# Replacements in a minibinder against Clostridium shikimate kinase

An arginine in a loop of Clostridium shikimate kinase, the target, marked the binding site by hydrogen bonding to the backbone of a 78-residue minibinder. All structures and effects described here were predicted, and none rests on a binding measurement.

Target sequence: MDKVALIGMPGCGKSTIGKLLESKLSISLIDLDDYITKMEGKSIDELFSKGEDNFRNSESRALREVASLNGSIIVSTGGGIVKNTKNVSVLRENFLVVFIDRPVDNIYEDIDTDSRPLLKNNKDALINLYNERYELYKGACHIHIKNLSHIDKVVDDIIDEIKSYRP

Starting binder sequence: MKFKKYTKEEKEKVLAAISKHALEGSGLDQDMLFNLMKPIVNVMTDEELQEFEELYKKPDSEEELNKLLLKVLKRYKQ

That arginine, Arg116, held the loop between the binder's first two helices. Binder helix 2 ran across target Phe48, Arg56 and Leu129, while helix 4 lay against target Pro117, Leu118 and Asn121. Each candidate carried replacements in the binder and was compared with the baseline, the best design up to that point.

## Q30D+M32D

In helix 2, binder Gln30 lay against target Ile44, Asp45 and Phe48, and Met32 against Met9, Pro10 and Leu129. With Q30D+M32D in place, predicted binding was far worse. Asp30 formed a salt bridge with target Lys14, and Asp32 with Arg56 and Arg133. These pairings apparently could not repay the loss of nonpolar packing.

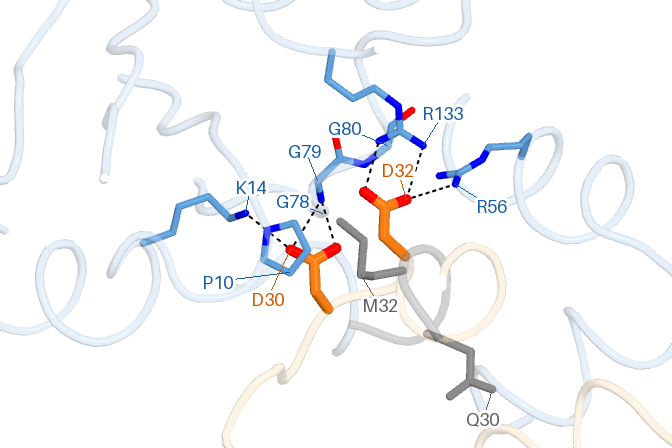
Q30D+M32D near target Lys14, Arg56 and Arg133, with old side chains gray, new ones orange and target residues blue. Only one of the repeated predictions is pictured each time, with dashes for its possible hydrogen bonds; the text counts only contacts that most of the models share.

## A16E+A22I

These replacements altered helix 1, where Ala16 touched target Ser49 and Ala22 touched Leu118. The candidate was predicted to bind much more weakly than the baseline. It could not be placed reliably on the target, so no contacts were available to explain the loss.

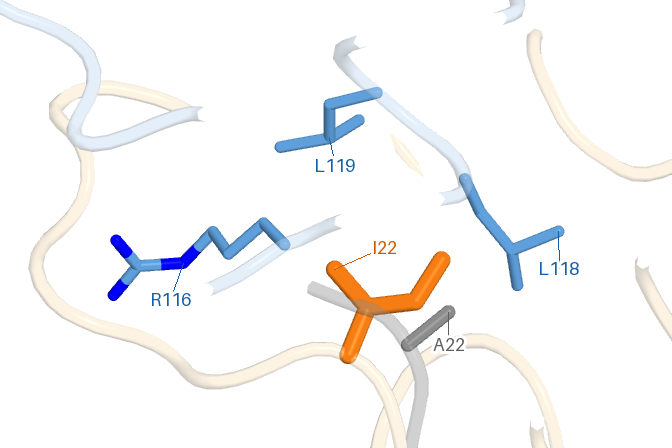
A22I beside target Arg116, Leu118 and Leu119.

## L36Q+L70E

Binder Leu36 in helix 2 rested on target Ala125, Leu126 and Leu129, and Leu70 in helix 4 on Pro117, Leu118 and Asn121. Predicted affinity after L36Q+L70E was sharply reduced. The binding mode became uncertain, perhaps because polar side chains suited these largely hydrophobic patches poorly.

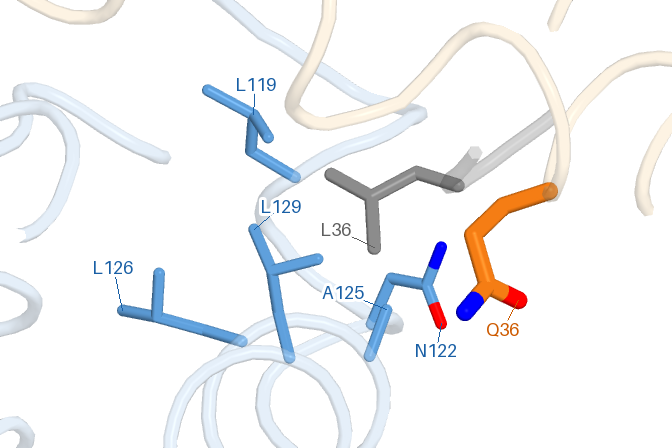
L36Q with target Ala125, Leu126 and Leu129.

## F34P+L73M

Binder Phe34 in helix 2 contacted target Phe48, and Leu73 in helix 4 contacted Asn121 and Asn122. The model rated F34P+L73M a far poorer binder. Pro34 still met Phe48, and Met73 added target Leu118, but binder Asp31 lost its salt bridge to Lys83. Proline lacks a backbone amide hydrogen and may have strained the helix, although its effect was not isolated.

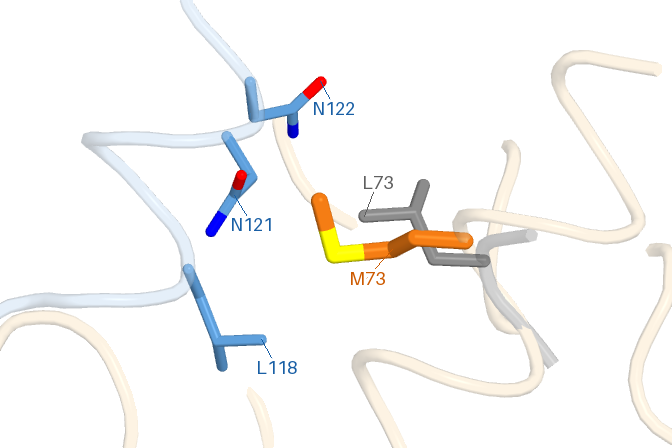
L73M with target Leu118, Asn121 and Asn122.

## S26I+G27W

In the binder loop, Ser26 lay against target Arg116 and Gly27 grazed Pro10. What followed from S26I+G27W was a large predicted impairment. Ile26 reached target Ile111, but Trp27 found little to touch, and binder Gly25 lost its backbone hydrogen bond to Arg116. The added bulk may have distorted the loop.

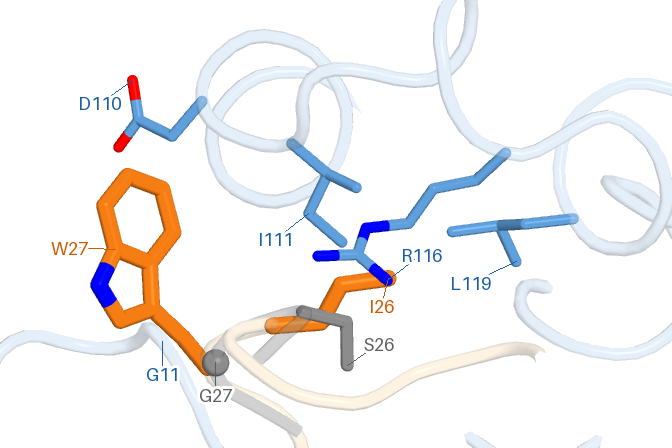
S26I+G27W near target Gly11, Ile111 and Arg116.

## Q30F+L70F

Binder Gln30 contacted target Ile44, Asp45 and Phe48, while Leu70 contacted Pro117, Leu118 and Asn121. With phenylalanine at both positions, the binder was expected to bind worse. Phe30 kept the same partners, whereas Phe70 left Pro117 and only brushed the others. Rigid rings may have fitted less well than the original chains.

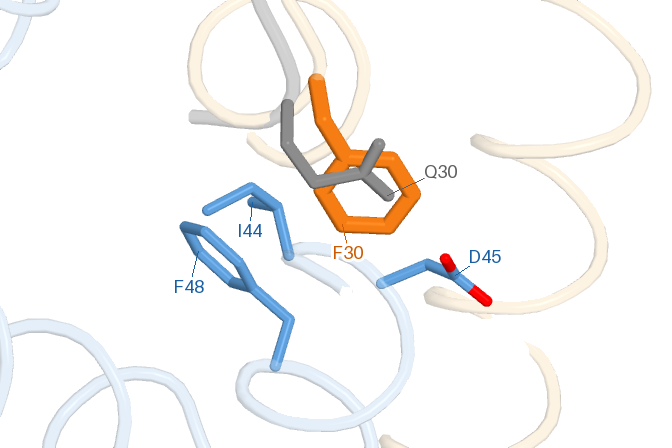
Q30F with target Ile44, Asp45 and Phe48.

## E12T

Binder Glu12 in helix 1 lay against target Gly51. The E12T candidate was predicted to bind more strongly and became the baseline. Thr12 touched target Ser49 instead, while binder Leu28 gained contact with Pro10 and Asp31 with Phe48. Removing a negative charge near target Glu52 may have helped.

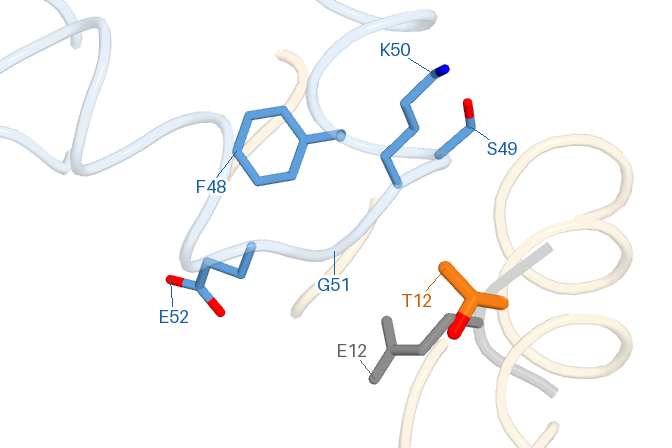
E12T beside target Ser49, Gly51 and Glu52.

## L69I

Binder Leu69 in helix 4 rested on target Leu118. Computed affinity after L69I fell steeply. Ile69 scarcely reached Leu118, and neighboring Leu70 lost it too. Isoleucine branches closer to the backbone, so shape probably mattered here as well as hydrophobicity.

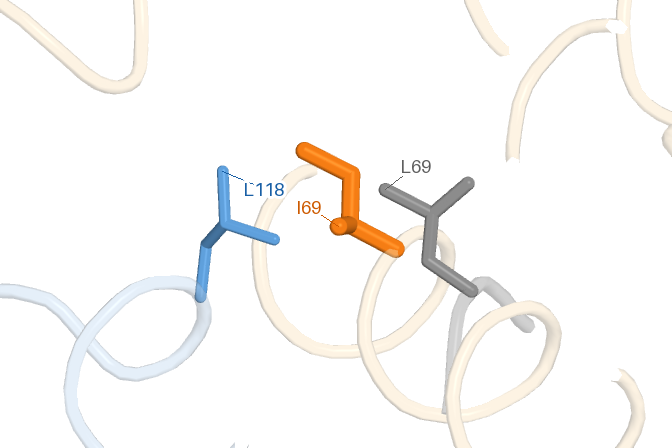
L69I beside target Leu118.

## M37L

Binder Met37 reached target Leu118 from helix 2. M37L gave what was predicted to be a much poorer binder. Leu37 made only glancing contact, and binder Leu70 also came away from Leu118. Methionine's longer, unbranched chain probably spanned a gap that leucine could not.

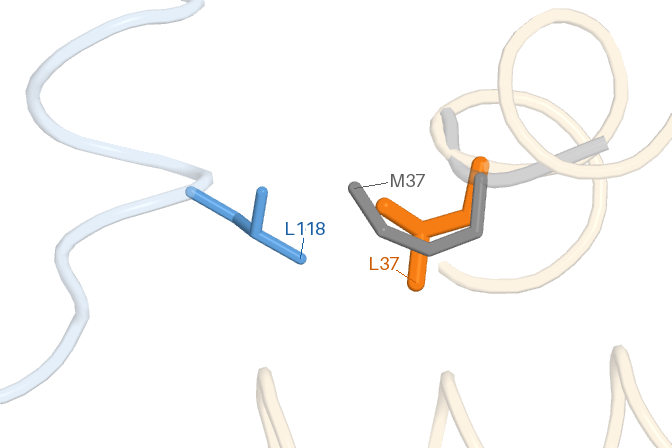
M37L beside target Leu118.

## L36Q

This replacement, now made alone, removed the leucine that covered target Ala125, Leu126 and Leu129. The modelled result was impaired binding. Gln36 retained only Ala125, and binder Asn35 lost Leu129. A polar amide was apparently a poor partner for the target's leucines.

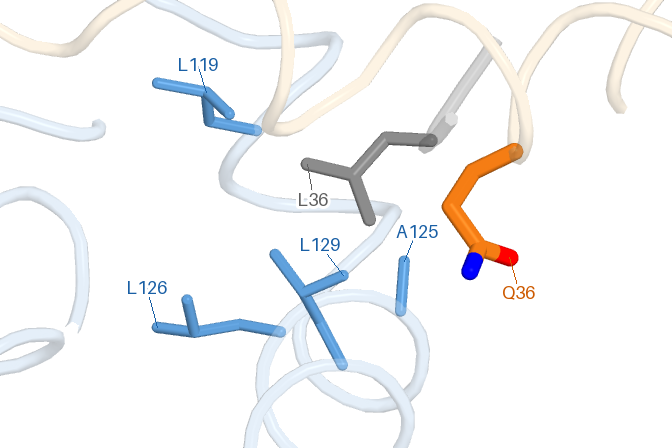
L36Q with target Leu119, Ala125, Leu126 and Leu129.

## S26T+D31E

Binder Ser26 touched target Arg116, and Asp31 in helix 2 formed salt bridges with Arg56, Lys83 and Arg133. With S26T+D31E in place, predicted binding was worse. Glu31 kept those bridges and pressed against the like-charged target Glu52. Thr26 added target Ile111, but binder Gly25 again lost its bond to Arg116. Either the longer acid or the branched loop residue could have been responsible.

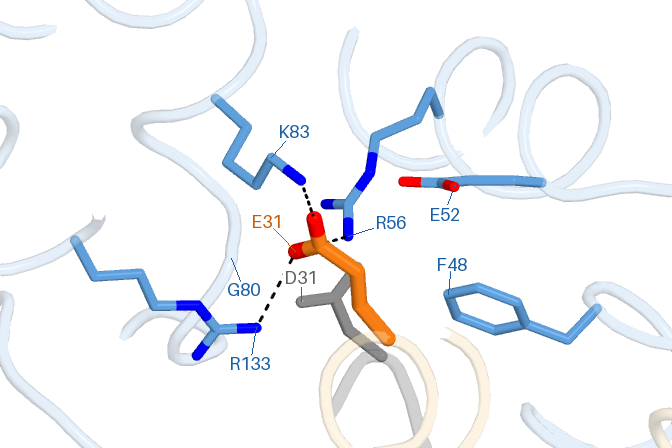
D31E among target Glu52, Arg56, Lys83 and Arg133.

## A16V+F34D

Binder Ala16 touched target Ser49, and Phe34 lay on Phe48. The A16V+F34D candidate was expected to bind more weakly than the baseline. Val16 met target Asp45 and Phe48, and binder Lys20 paired with Asp45, but Asp34 hardly touched Phe48. Lost aromatic packing may have outweighed the gains.

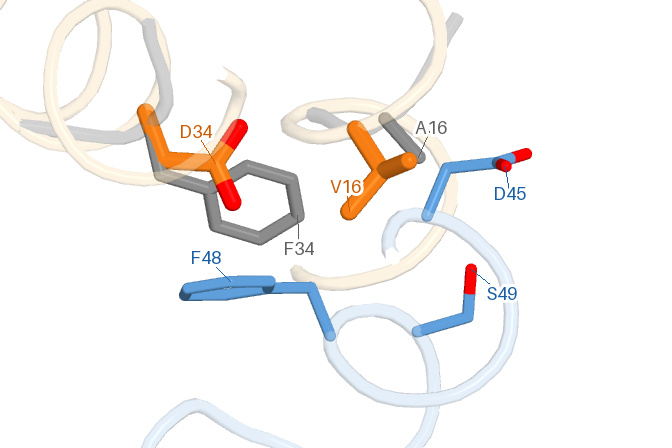
A16V+F34D near target Asp45, Phe48 and Ser49.

## H21F+F34W

Binder His21 in helix 1 had no stable target contact, while Phe34 met Phe48. Predicted affinity after H21F+F34W improved, and both replacements entered the baseline. Phe21 reached target Leu118, Trp34 covered Phe48 and Glu52, and binder Lys20 formed a salt bridge with Asp45. Broader aromatic packing plausibly helped, though neither replacement could be credited separately.

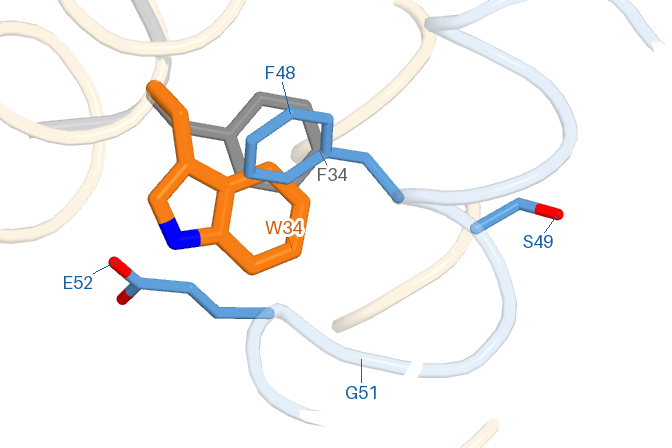
F34W with target Phe48 and Glu52.

## A16Y+W34L

Binder Ala16 now touched target Phe48 and Ser49, and Trp34 spanned Phe48 and Glu52. A16Y+W34L was rated a poorer binder by the model. Tyr16 hydrogen bonded to the backbone of target Phe48 and Ser49, but Leu34 only skimmed Phe48, and binder Lys20 lost Asp45. This again suggested that position 34 needed a ring, although position 16 had also changed.

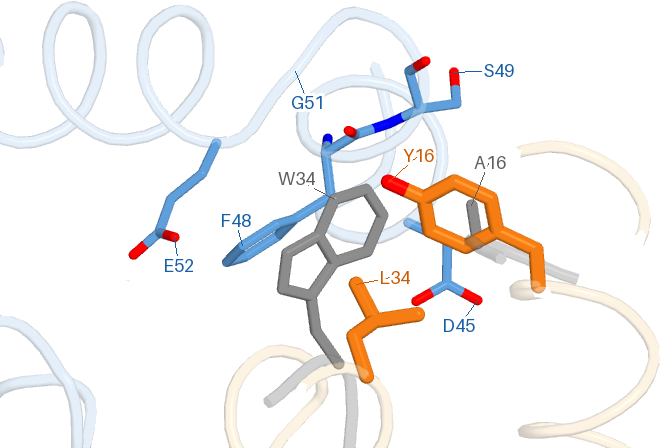
A16Y+W34L near target Phe48, Ser49 and Glu52.

## A22Y+Q30M

Binder Ala22 by now only grazed target Leu118 and Leu119, while Gln30 still met Ile44, Asp45 and Phe48. What followed from A22Y+Q30M was a predicted enhancement, and both were carried forward. Tyr22 lay against target Arg116, Leu118 and Leu119, hydrogen bonding to Arg116 through its own backbone and to the backbone of Leu118. Met30 kept glutamine's partners with a less polar, still flexible chain. Either replacement may have supplied the gain.

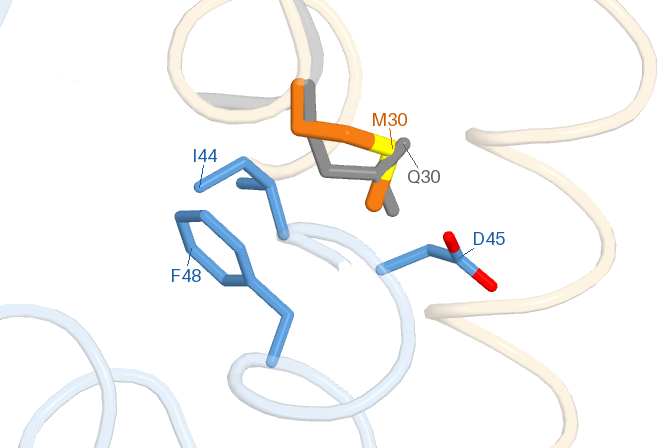
Q30M with target Ile44, Asp45 and Phe48.

## L65I

Binder Leu65 in helix 4 made no lasting contact with the target. With L65I in place, predicted binding was about the same, and the baseline was kept. Ile65 also stayed clear of the target, which probably explained the tolerance, although binder Tyr22 lost Leu119 and its bond to Leu118.

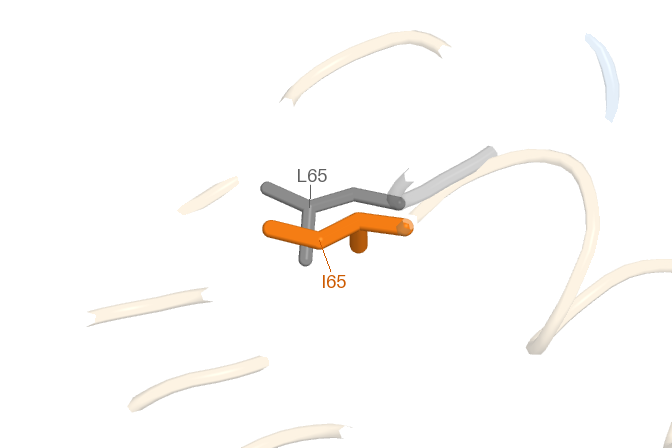
L65I, with no target residue near enough to be drawn.

## The resulting design and the target's preferences

The best design carried E12T+H21F+A22Y+Q30M+F34W. It had a confidently modelled interface and was predicted to bind far better than the start.

Final binder sequence: MKFKKYTKEEKTKVLAAISKFYLEGSGLDMDMLWNLMKPIVNVMTDEELQEFEELYKKPDSEEELNKLLLKVLKRYKQ

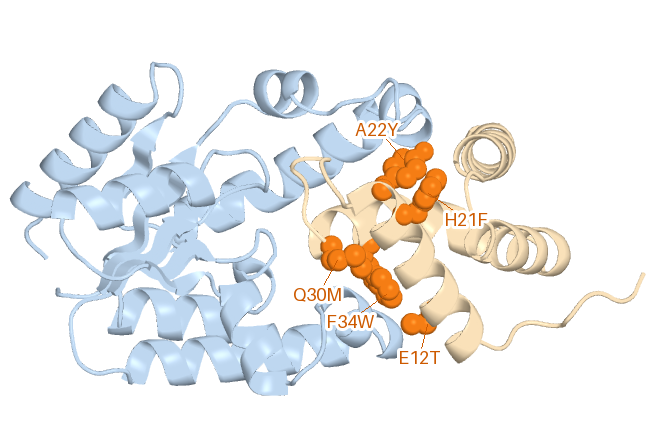
The whole final complex, with the target pale blue, the binder pale orange and side chains that differ from the start as orange spheres.

The predictions favored close nonpolar packing on the target's leucines. Around target Leu118, binder Met37 and Leu69 needed their particular shapes, and binder Leu36 suited the patch at Leu126 and Leu129 better than glutamine did. At binder position 12, threonine was preferred to glutamate.

Evidence from paired replacements was less certain. It favored tryptophan at binder position 34 and flexible methionine at 30, both against target Phe48, along with aromatic residues at 21 and 22. It also supported keeping binder Ala16, Met32 and Leu70, Asp31 facing target Arg56 and Arg133, and small loop residues at 26 and 27 near Arg116.

The changes to avoid, by these predictions, were polar or charged groups on hydrophobic patches, proline in helix 2, added bulk in the loop, and seemingly conservative swaps that withdrew a side chain from target Leu118.